# Mutating a minibinder against an HxlR family regulator

The surface this binder covers has two neighboring parts. One is mostly helical and presents serines, lysines, an exposed phenylalanine and a few backbone groups available for hydrogen bonding. The other is a pair of strands and the loop between them, where an arginine sits among nonpolar side chains. Both belong to an HxlR family transcriptional regulator from Pedobacter, and the sequence used here may be just one domain of it.

Target sequence: MEQTRLLNDIEKDCSKILFAIQDALDLISGKWKIKVISVLLYGKKNFTDLQRQIDGLGSKMLSKDLQELEINGLITRTVNATKPITVTYELTEYGYTMEPIIQVLADWGTEHRHKITGR

Starting binder: MDKLLKAIEKAKEIIKNDKEAQEYAELFGGDPDDEDNAANYFIQQNGLFDDDLDEDEYDELKEALIELFKEQQ

The two are predicted to dock like this:
Amino acid sequence: MEQTRLLNDIEKDCSKILFAIQDALDLISGKWKIKVISVLLYGKKNFTDLQRQIDGLGSKMLSKDLQELEINGLITRTVNATKPITVTYELTEYGYTMEPIIQVLADWGTEHRHKITGR
Amino acid sequence: MDKLLKAIEKAKEIIKNDKEAQEYAELFGGDPDDEDNAANYFIQQNGLFDDDLDEDEYDELKEALIELFKEQQ
């Protein structure tokens, strides 16, 4: 049946989109990881600089998010041979592929806030 | 509480016995930001945090580490 096949195609497309969204959410789950990636778009940072740029982000949560982002290949942690030694975090090449996603989120959030506030 | 105390005791043992950890002692006693960054790195490197630690307990662990490292020199 042509109509039954079309409905199955629509349902299959919806399931495919939901699985893809789930994969993305598994990678960037929590309210802080996307913000950490966003700050790192502007260059490598040490832990204290990252925490200062993200209002309300505690040390435990930042430590956990950095570990998860590193395990998933989005950031790299570097122990620098300076005096004293320093530790910095930066996006990997793969991590930079998040930039278009962050831009769309920022644009949508800006338009959403404008709609709610009437400006 | 028990998890925080266990993490502190594990940190004490590492600092006492690990030559790499003892080298970190020279990095403490200066800029508070450097101390904070070093403490967070030490926690991550040695697997000292537990998912059940809350933010206050994590901060207490960090403060304890800073004191332990300062006692090295």

The binder is a helical protein of 73 residues that meets the target through its second, third and fourth helices and the loop joining the last two. Each candidate below mutates the best design so far, initially the starting binder, and is compared with it. All structures and effects on binding are computed, and none has been tested experimentally.

1. The first mutation is asparagine 40 to leucine, in the binder's third helix, where the asparagine rests against the target's Phe47. The candidate is expected to be a weaker binder. The model no longer places it reliably on the target. Leucine is usually a good partner for an aromatic ring, so its bulk or shape may be the problem here.

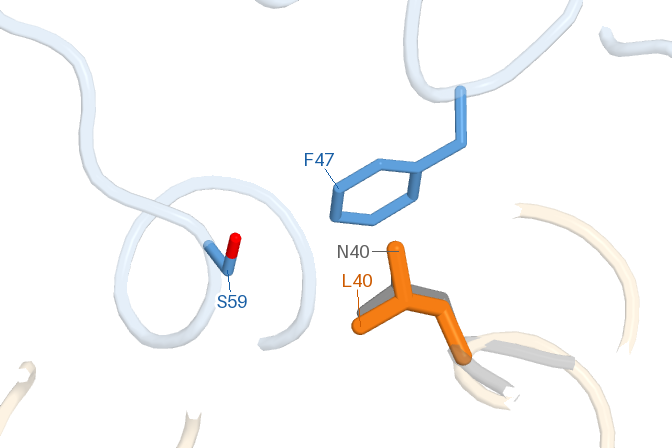
Asparagine 40 to leucine near the target's Phe47 and Ser59, with the old side chain in gray, the new one in orange and target residues in blue. In every panel, a dashed line is a polar contact in that particular model; the description keeps to bonds found in a majority of the models.

2. Asparagine 40 to valine puts a smaller nonpolar group at the same spot beside the target's Phe47. Computed binding stays about level, and the starting design remains the best so far. Valine keeps the contact with the ring, but the binder's Asp36 loses its hydrogen bond to the target's Thr48. A small gain and a small loss may be canceling out.

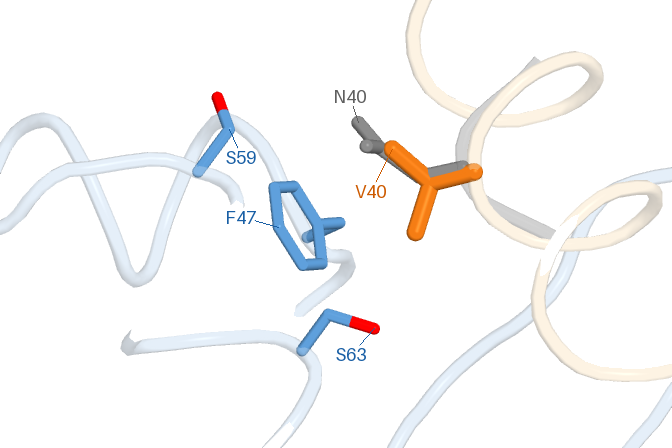
Asparagine 40 to valine, with the target's Phe47, Ser59 and Ser63.

3. Also in the third helix, glutamine 45 to glutamate alters a side chain that hydrogen bonds to the target's Arg77. Predicted binding is essentially unchanged. The glutamate forms a salt bridge with the arginine, but charge pairs exposed to water often bring little net benefit, which may be the case here.

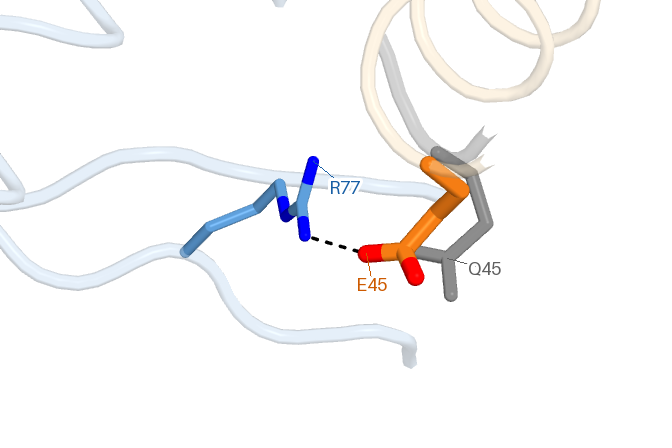
Glutamine 45 to glutamate beside the target's Arg77.

4. This candidate combines aspartate 36 to glutamate with asparagine 37 to glutamine. Both original residues hydrogen bond to the target's Thr48, and Asn37 also touches its Asn46 and bonds to the backbone of Phe47 and Thr48. Computed binding goes down sharply, and the binder's position becomes uncertain. Each mutation keeps the chemistry but adds a carbon, which could push the polar tips out of register. Their separate effects are unknown.

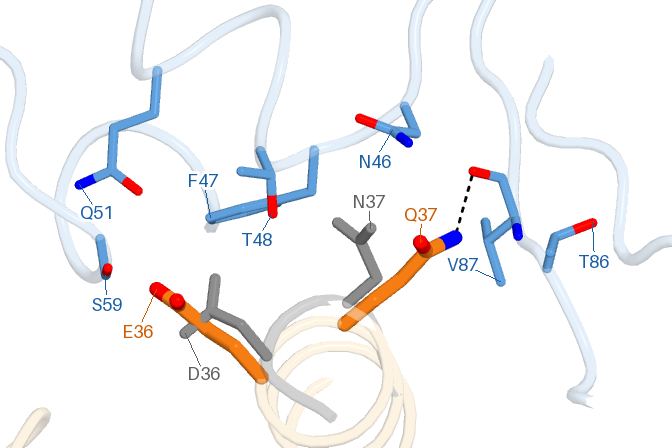
Aspartate 36 to glutamate and asparagine 37 to glutamine, with target residues including Asn46, Phe47 and Thr48.

5. Tyrosine 24 to methionine, in the second helix, comes with glutamate 55 to arginine, in the fourth. The tyrosine lies against the target's Ile85, while the glutamate touches its Gly58 and Lys60 and hydrogen bonds to the backbone of Ser59, Lys60 and Met61. The result is expected to be a much weaker binder, with no dependable bound structure. Backbone amides at the start of a helix suit a carboxylate and would not suit arginine, though losing the tyrosine may contribute too.

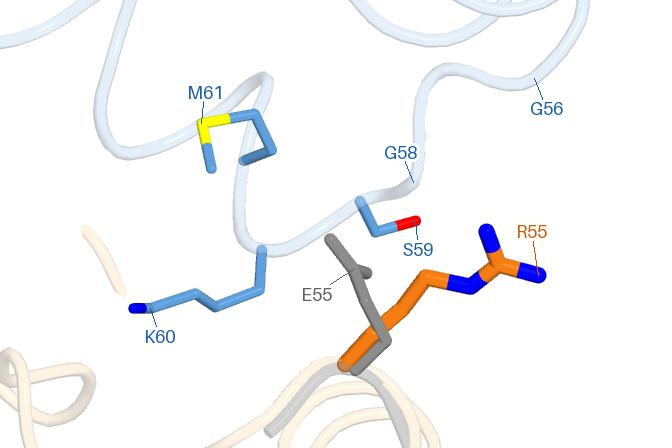
Glutamate 55 to arginine, superimposed on the earlier design's pose, near the target's Gly58, Ser59, Lys60 and Met61.

6. Tyrosine 58 to asparagine changes a fourth-helix residue that covers the target's Ser59, Lys60 and Ser63 and hydrogen bonds to the last of these. Computed binding falls a long way. The model cannot settle on a placement for the binder. Asparagine can make hydrogen bonds, but it probably lacks the reach and broad face of the tyrosine.

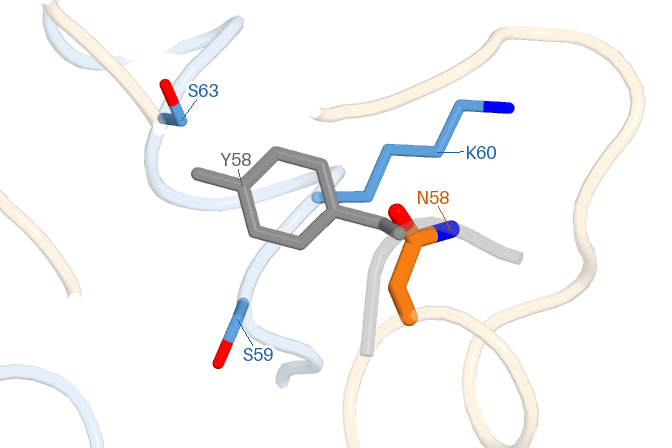
Tyrosine 58 to asparagine, with the target's Ser59, Lys60 and Ser63.

7. Glutamine 45 to methionine replaces the amide that bonds to the target's Arg77 with a nonpolar chain. The candidate is expected to bind about as well as the starting design. Methionine makes no lasting contact with the target. Since a hydrogen bond, a salt bridge and no contact all fare alike, this position seems to contribute little.

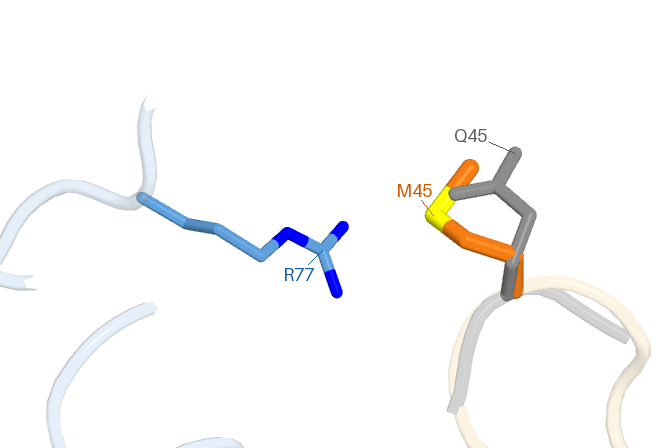
Glutamine 45 to methionine near the target's Arg77.

8. Next is lysine 62 to tyrosine, in the fourth helix, where the lysine hydrogen bonds to the target's Ser59. This is expected to be a far weaker binder, and its docking is unreliable. A rigid ring may be unable to follow the lysine's path to the serine, and it also removes a positive charge from a very acidic helix.

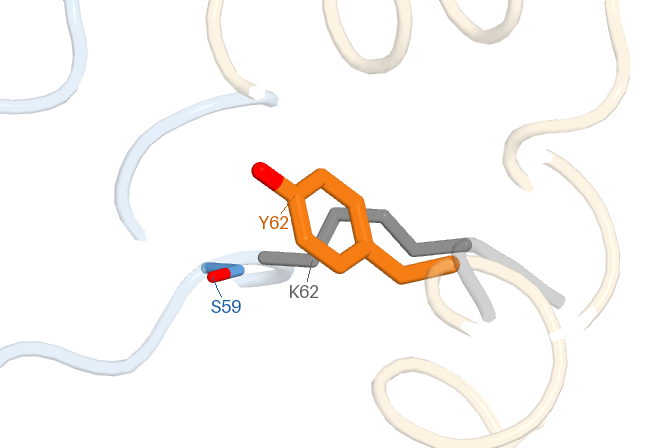
Lysine 62 to tyrosine beside the target's Ser59.

9. Leucine 27 to glutamate is paired with asparagine 37 to tyrosine. The leucine, in the second helix, nestles against the target's Pro84 and Ile85, and the asparagine holds its stretch from Asn46 to Thr48. Computed binding drops steeply, leaving no trustworthy model of the complex. A charge against a nonpolar loop and a large ring in a close polar site are both plausible causes.

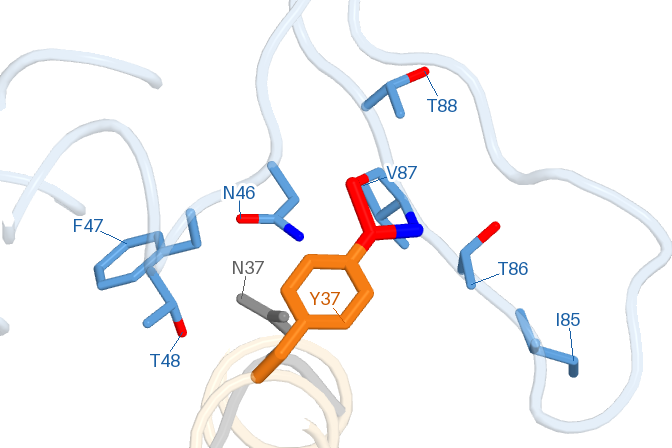
Asparagine 37 to tyrosine, with target residues including Asn46, Phe47, Thr48 and Val87.

10. Asparagine 40 to lysine puts a long, charged side chain in place of the one touching the target's Phe47. A much weaker binder is expected, and the model is again unsure where it sits. With leucine also faring poorly and valine tolerated, the site appears to prefer short side chains.

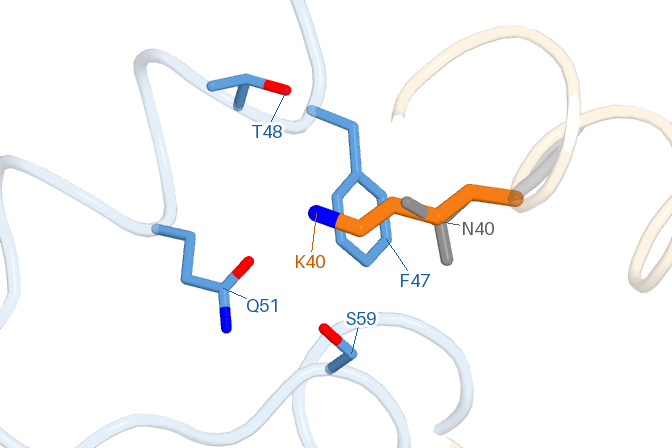
Asparagine 40 to lysine, superimposed on the earlier design's pose, with the target's Phe47, Thr48, Gln51 and Ser59.

11. Proline 32 to arginine changes a residue at the start of the third helix that has no regular contact with the target. Computed binding goes up, and this becomes the best design so far. The arginine does not engage the target either, and the binder's Asp36 loses its bond to the target's Thr48, so the contacts do not explain the gain. An effect on the binder's own shape or charge is possible.

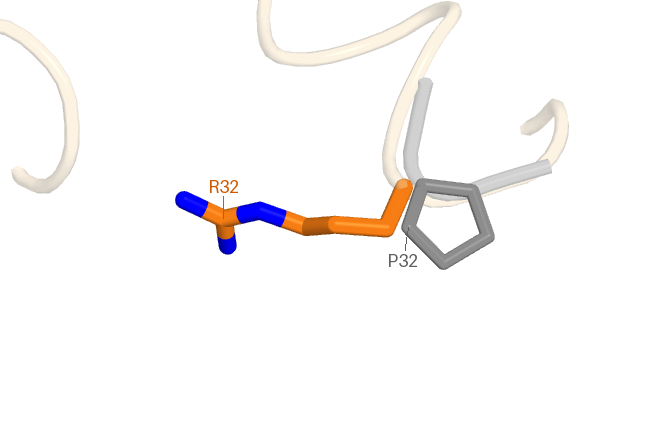
Proline 32 to arginine, with no target residue close enough to be drawn.

12. With Arg32 in place, phenylalanine 49 to leucine alters the loop after the third helix, where the ring leans on the target's Lys64. The candidate is expected to be a stronger binder, and the mutation is kept. Leucine touches the target's Lys60 and Ser63 as well as Lys64. The smaller, branched group probably fits more closely against the hydrocarbon stems of the lysines.

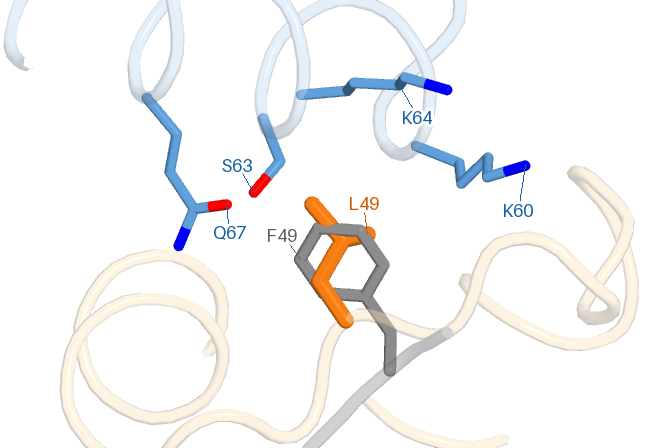
Phenylalanine 49 to leucine, with the target's Lys60, Ser63, Lys64 and Gln67.

13. Asparagine 40 to valine returns, opposite the target's Phe47, now in a binder carrying Arg32 and Leu49. This time computed binding goes up, and valine joins the best design so far. It touches Phe47 just as it did in candidate 2. One possible difference is that the binder's Asp36 has already lost its hydrogen bond, so the nonpolar contact comes without that cost.

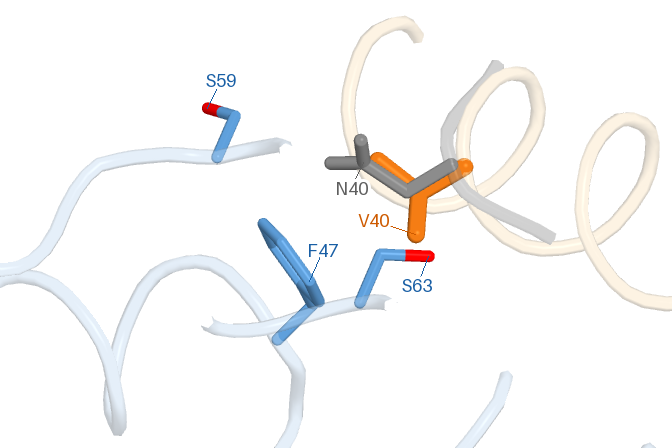
Asparagine 40 to valine in the updated binder, with the target's Phe47, Ser59 and Ser63.

14. Glutamine 44 to glutamate, in the third helix, accompanies aspartate 50 to alanine, in the following loop. The glutamine hydrogen bonds to the target's Ser63, Arg77 and Tyr89, while the aspartate only grazes its Lys60. Computed binding goes down. Glutamate gains a salt bridge with Arg77 but loses the bond to the Ser63 backbone, and alanine stays marginal. The binder's Tyr41 and Leu49 also slip away from the target's Arg77 and Lys64, respectively. Burying a charge may cost more than the salt bridge returns, although the alanine could share the blame.

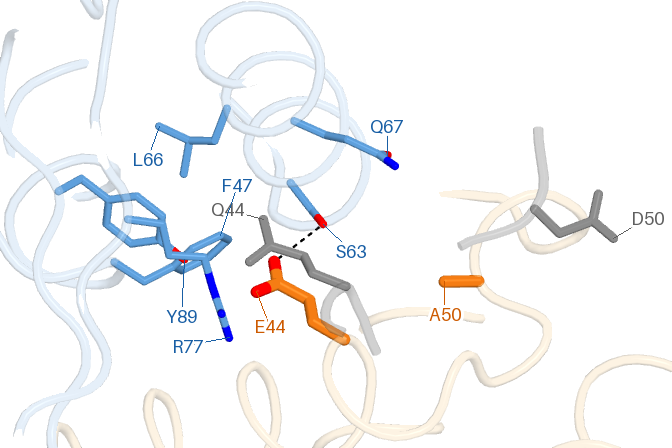
Glutamine 44 to glutamate and aspartate 50 to alanine, with target residues including Ser63, Arg77 and Tyr89.

15. Tyrosine 41 to phenylalanine and tyrosine 58 to phenylalanine each remove a hydroxyl. The first tyrosine lies across the target's Arg77, Val79 and Val87, and the second covers its Ser59 and Lys60 and bonds to Ser63. The pair is expected to give a much weaker binder. The binder's Phe41 keeps the same partners, but its Phe58 loses all contact with the target's Ser63. That points to the Tyr58 hydroxyl, though this candidate does not isolate it.

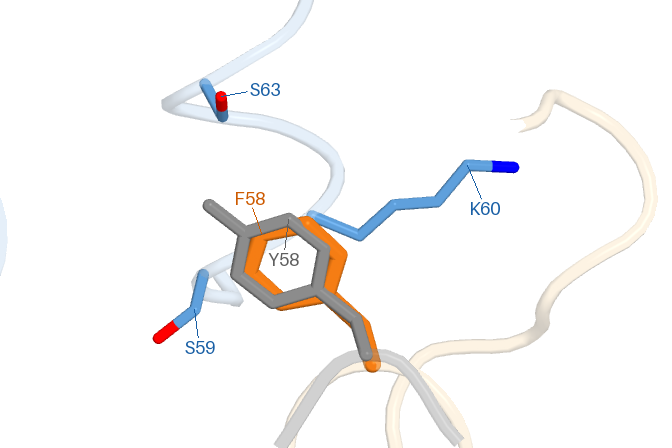
Tyrosine 58 to phenylalanine, with the target's Ser59, Lys60 and Ser63.

16. Leucine 53 to isoleucine changes a loop residue whose backbone hydrogen bonds to the target's Lys60. Computed binding declines. That bond survives, but the binder's Tyr58 loses its hydrogen bond to the target's Ser63. Isoleucine branches closer to the backbone, which may reshape the loop enough to nudge the tyrosine.

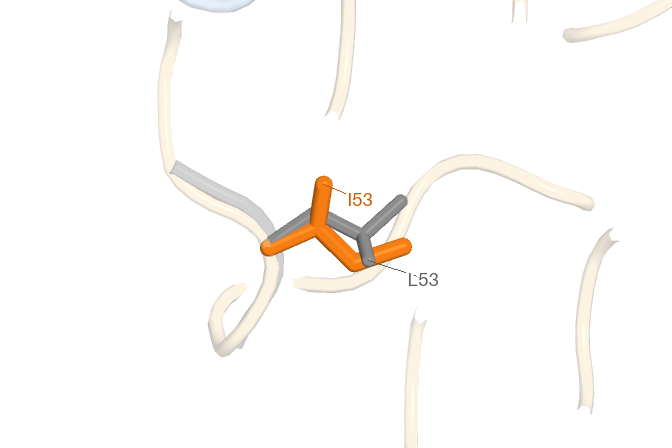
Leucine 53 to isoleucine, with no target residue near enough to be drawn.

17. Tyrosine 41 to asparagine comes with glutamine 44 to leucine. The tyrosine spans the target's Arg77, Val79 and Val87, and the glutamine bonds to its Ser63, Arg77 and Tyr89. The candidate is expected to be a stronger binder, and both mutations are carried forward. Asn41 now hydrogen bonds to the target's Arg77 and still touches Val87, while Leu44 fits against its Ser63 and Arg77. The binder's Gln45 lets go of the arginine. The two positions seem to trade polar and nonpolar roles, and neither can be credited alone.

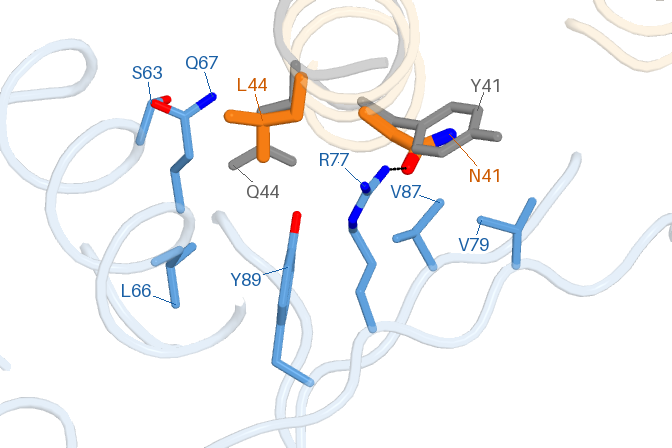
Tyrosine 41 to asparagine and glutamine 44 to leucine, with target residues including Ser63, Arg77, Val87 and Tyr89.

18. Phenylalanine 28 to valine is combined with asparagine 37 to aspartate. The phenylalanine, in a loop, just brushes the target's Lys83, and the asparagine's hydrogen bonds include those to the backbone of its Phe47 and Thr48. Computed binding goes down by a large margin. Aspartate bonds to Asn46 and Thr48 but loses the Phe47 backbone, and valine makes no consistent contact. The binder's Glu26 and Leu27 also lose backbone hydrogen bonds to the target's Lys83 and Ile85, respectively. The new charge could be responsible, as could a loss of support for the second helix.

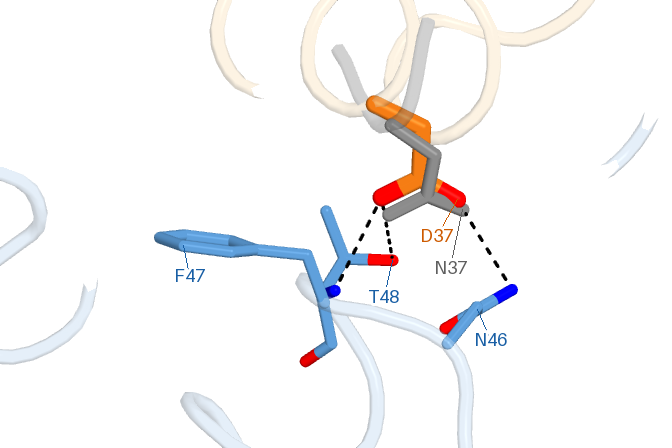
Asparagine 37 to aspartate, with the target's Asn46, Phe47 and Thr48.

The best design overall is candidate 17, which carries proline 32 to arginine, asparagine 40 to valine, tyrosine 41 to asparagine, glutamine 44 to leucine and phenylalanine 49 to leucine. It is expected to be a much stronger binder than the starting design, and its interface is modeled with confidence.

Final binder: MDKLLKAIEKAKEIIKNDKEAQEYAELFGGDRDDEDNAAVNFILQNGLLDDDLDEDEYDELKEALIELFKEQQ

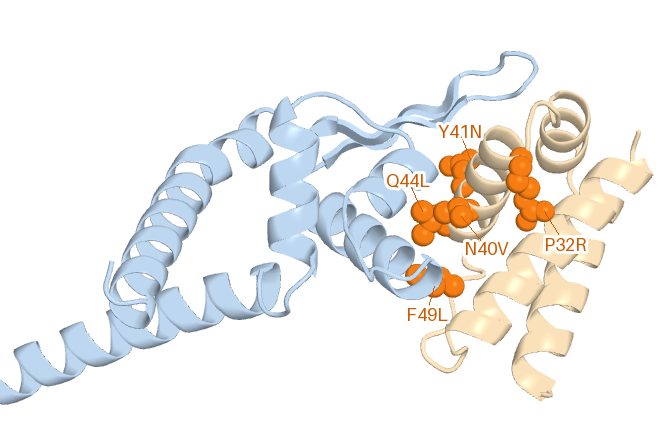
The whole final complex, with the target in pale blue, the binder in pale orange and the side chains that differ from the start as orange spheres.

On the helical side of this target, the predictions favor keeping the binder's polar anchors. Tyr58 supplies a ring and a hydroxyl for the target's Ser63, and Lys62 reaches its Ser59. Asn37 engages the target's backbone at Phe47 and Thr48, and Glu55 does the same from Ser59 to Met61. Every candidate that changes one of these is predicted to bind far more weakly, although Asn37 and Glu55 are only mutated alongside other residues.

Around those anchors, the predictions favor compact nonpolar side chains: valine at binder position 40 against the target's Phe47, and leucine at 49 against its Ser63 and Lys64. The target's Arg77 is best served by Asn41 and Leu44 taken together, while the binder's Tyr24 and Leu27 cover the target's loop around Ile85. Position 45 is tolerant, and arginine at 32 helps for reasons the contacts do not reveal. The models argue against longer side chains at 40, isoleucine at 53, and counting on an added salt bridge to Arg77, which brings no predicted gain in either candidate that makes one.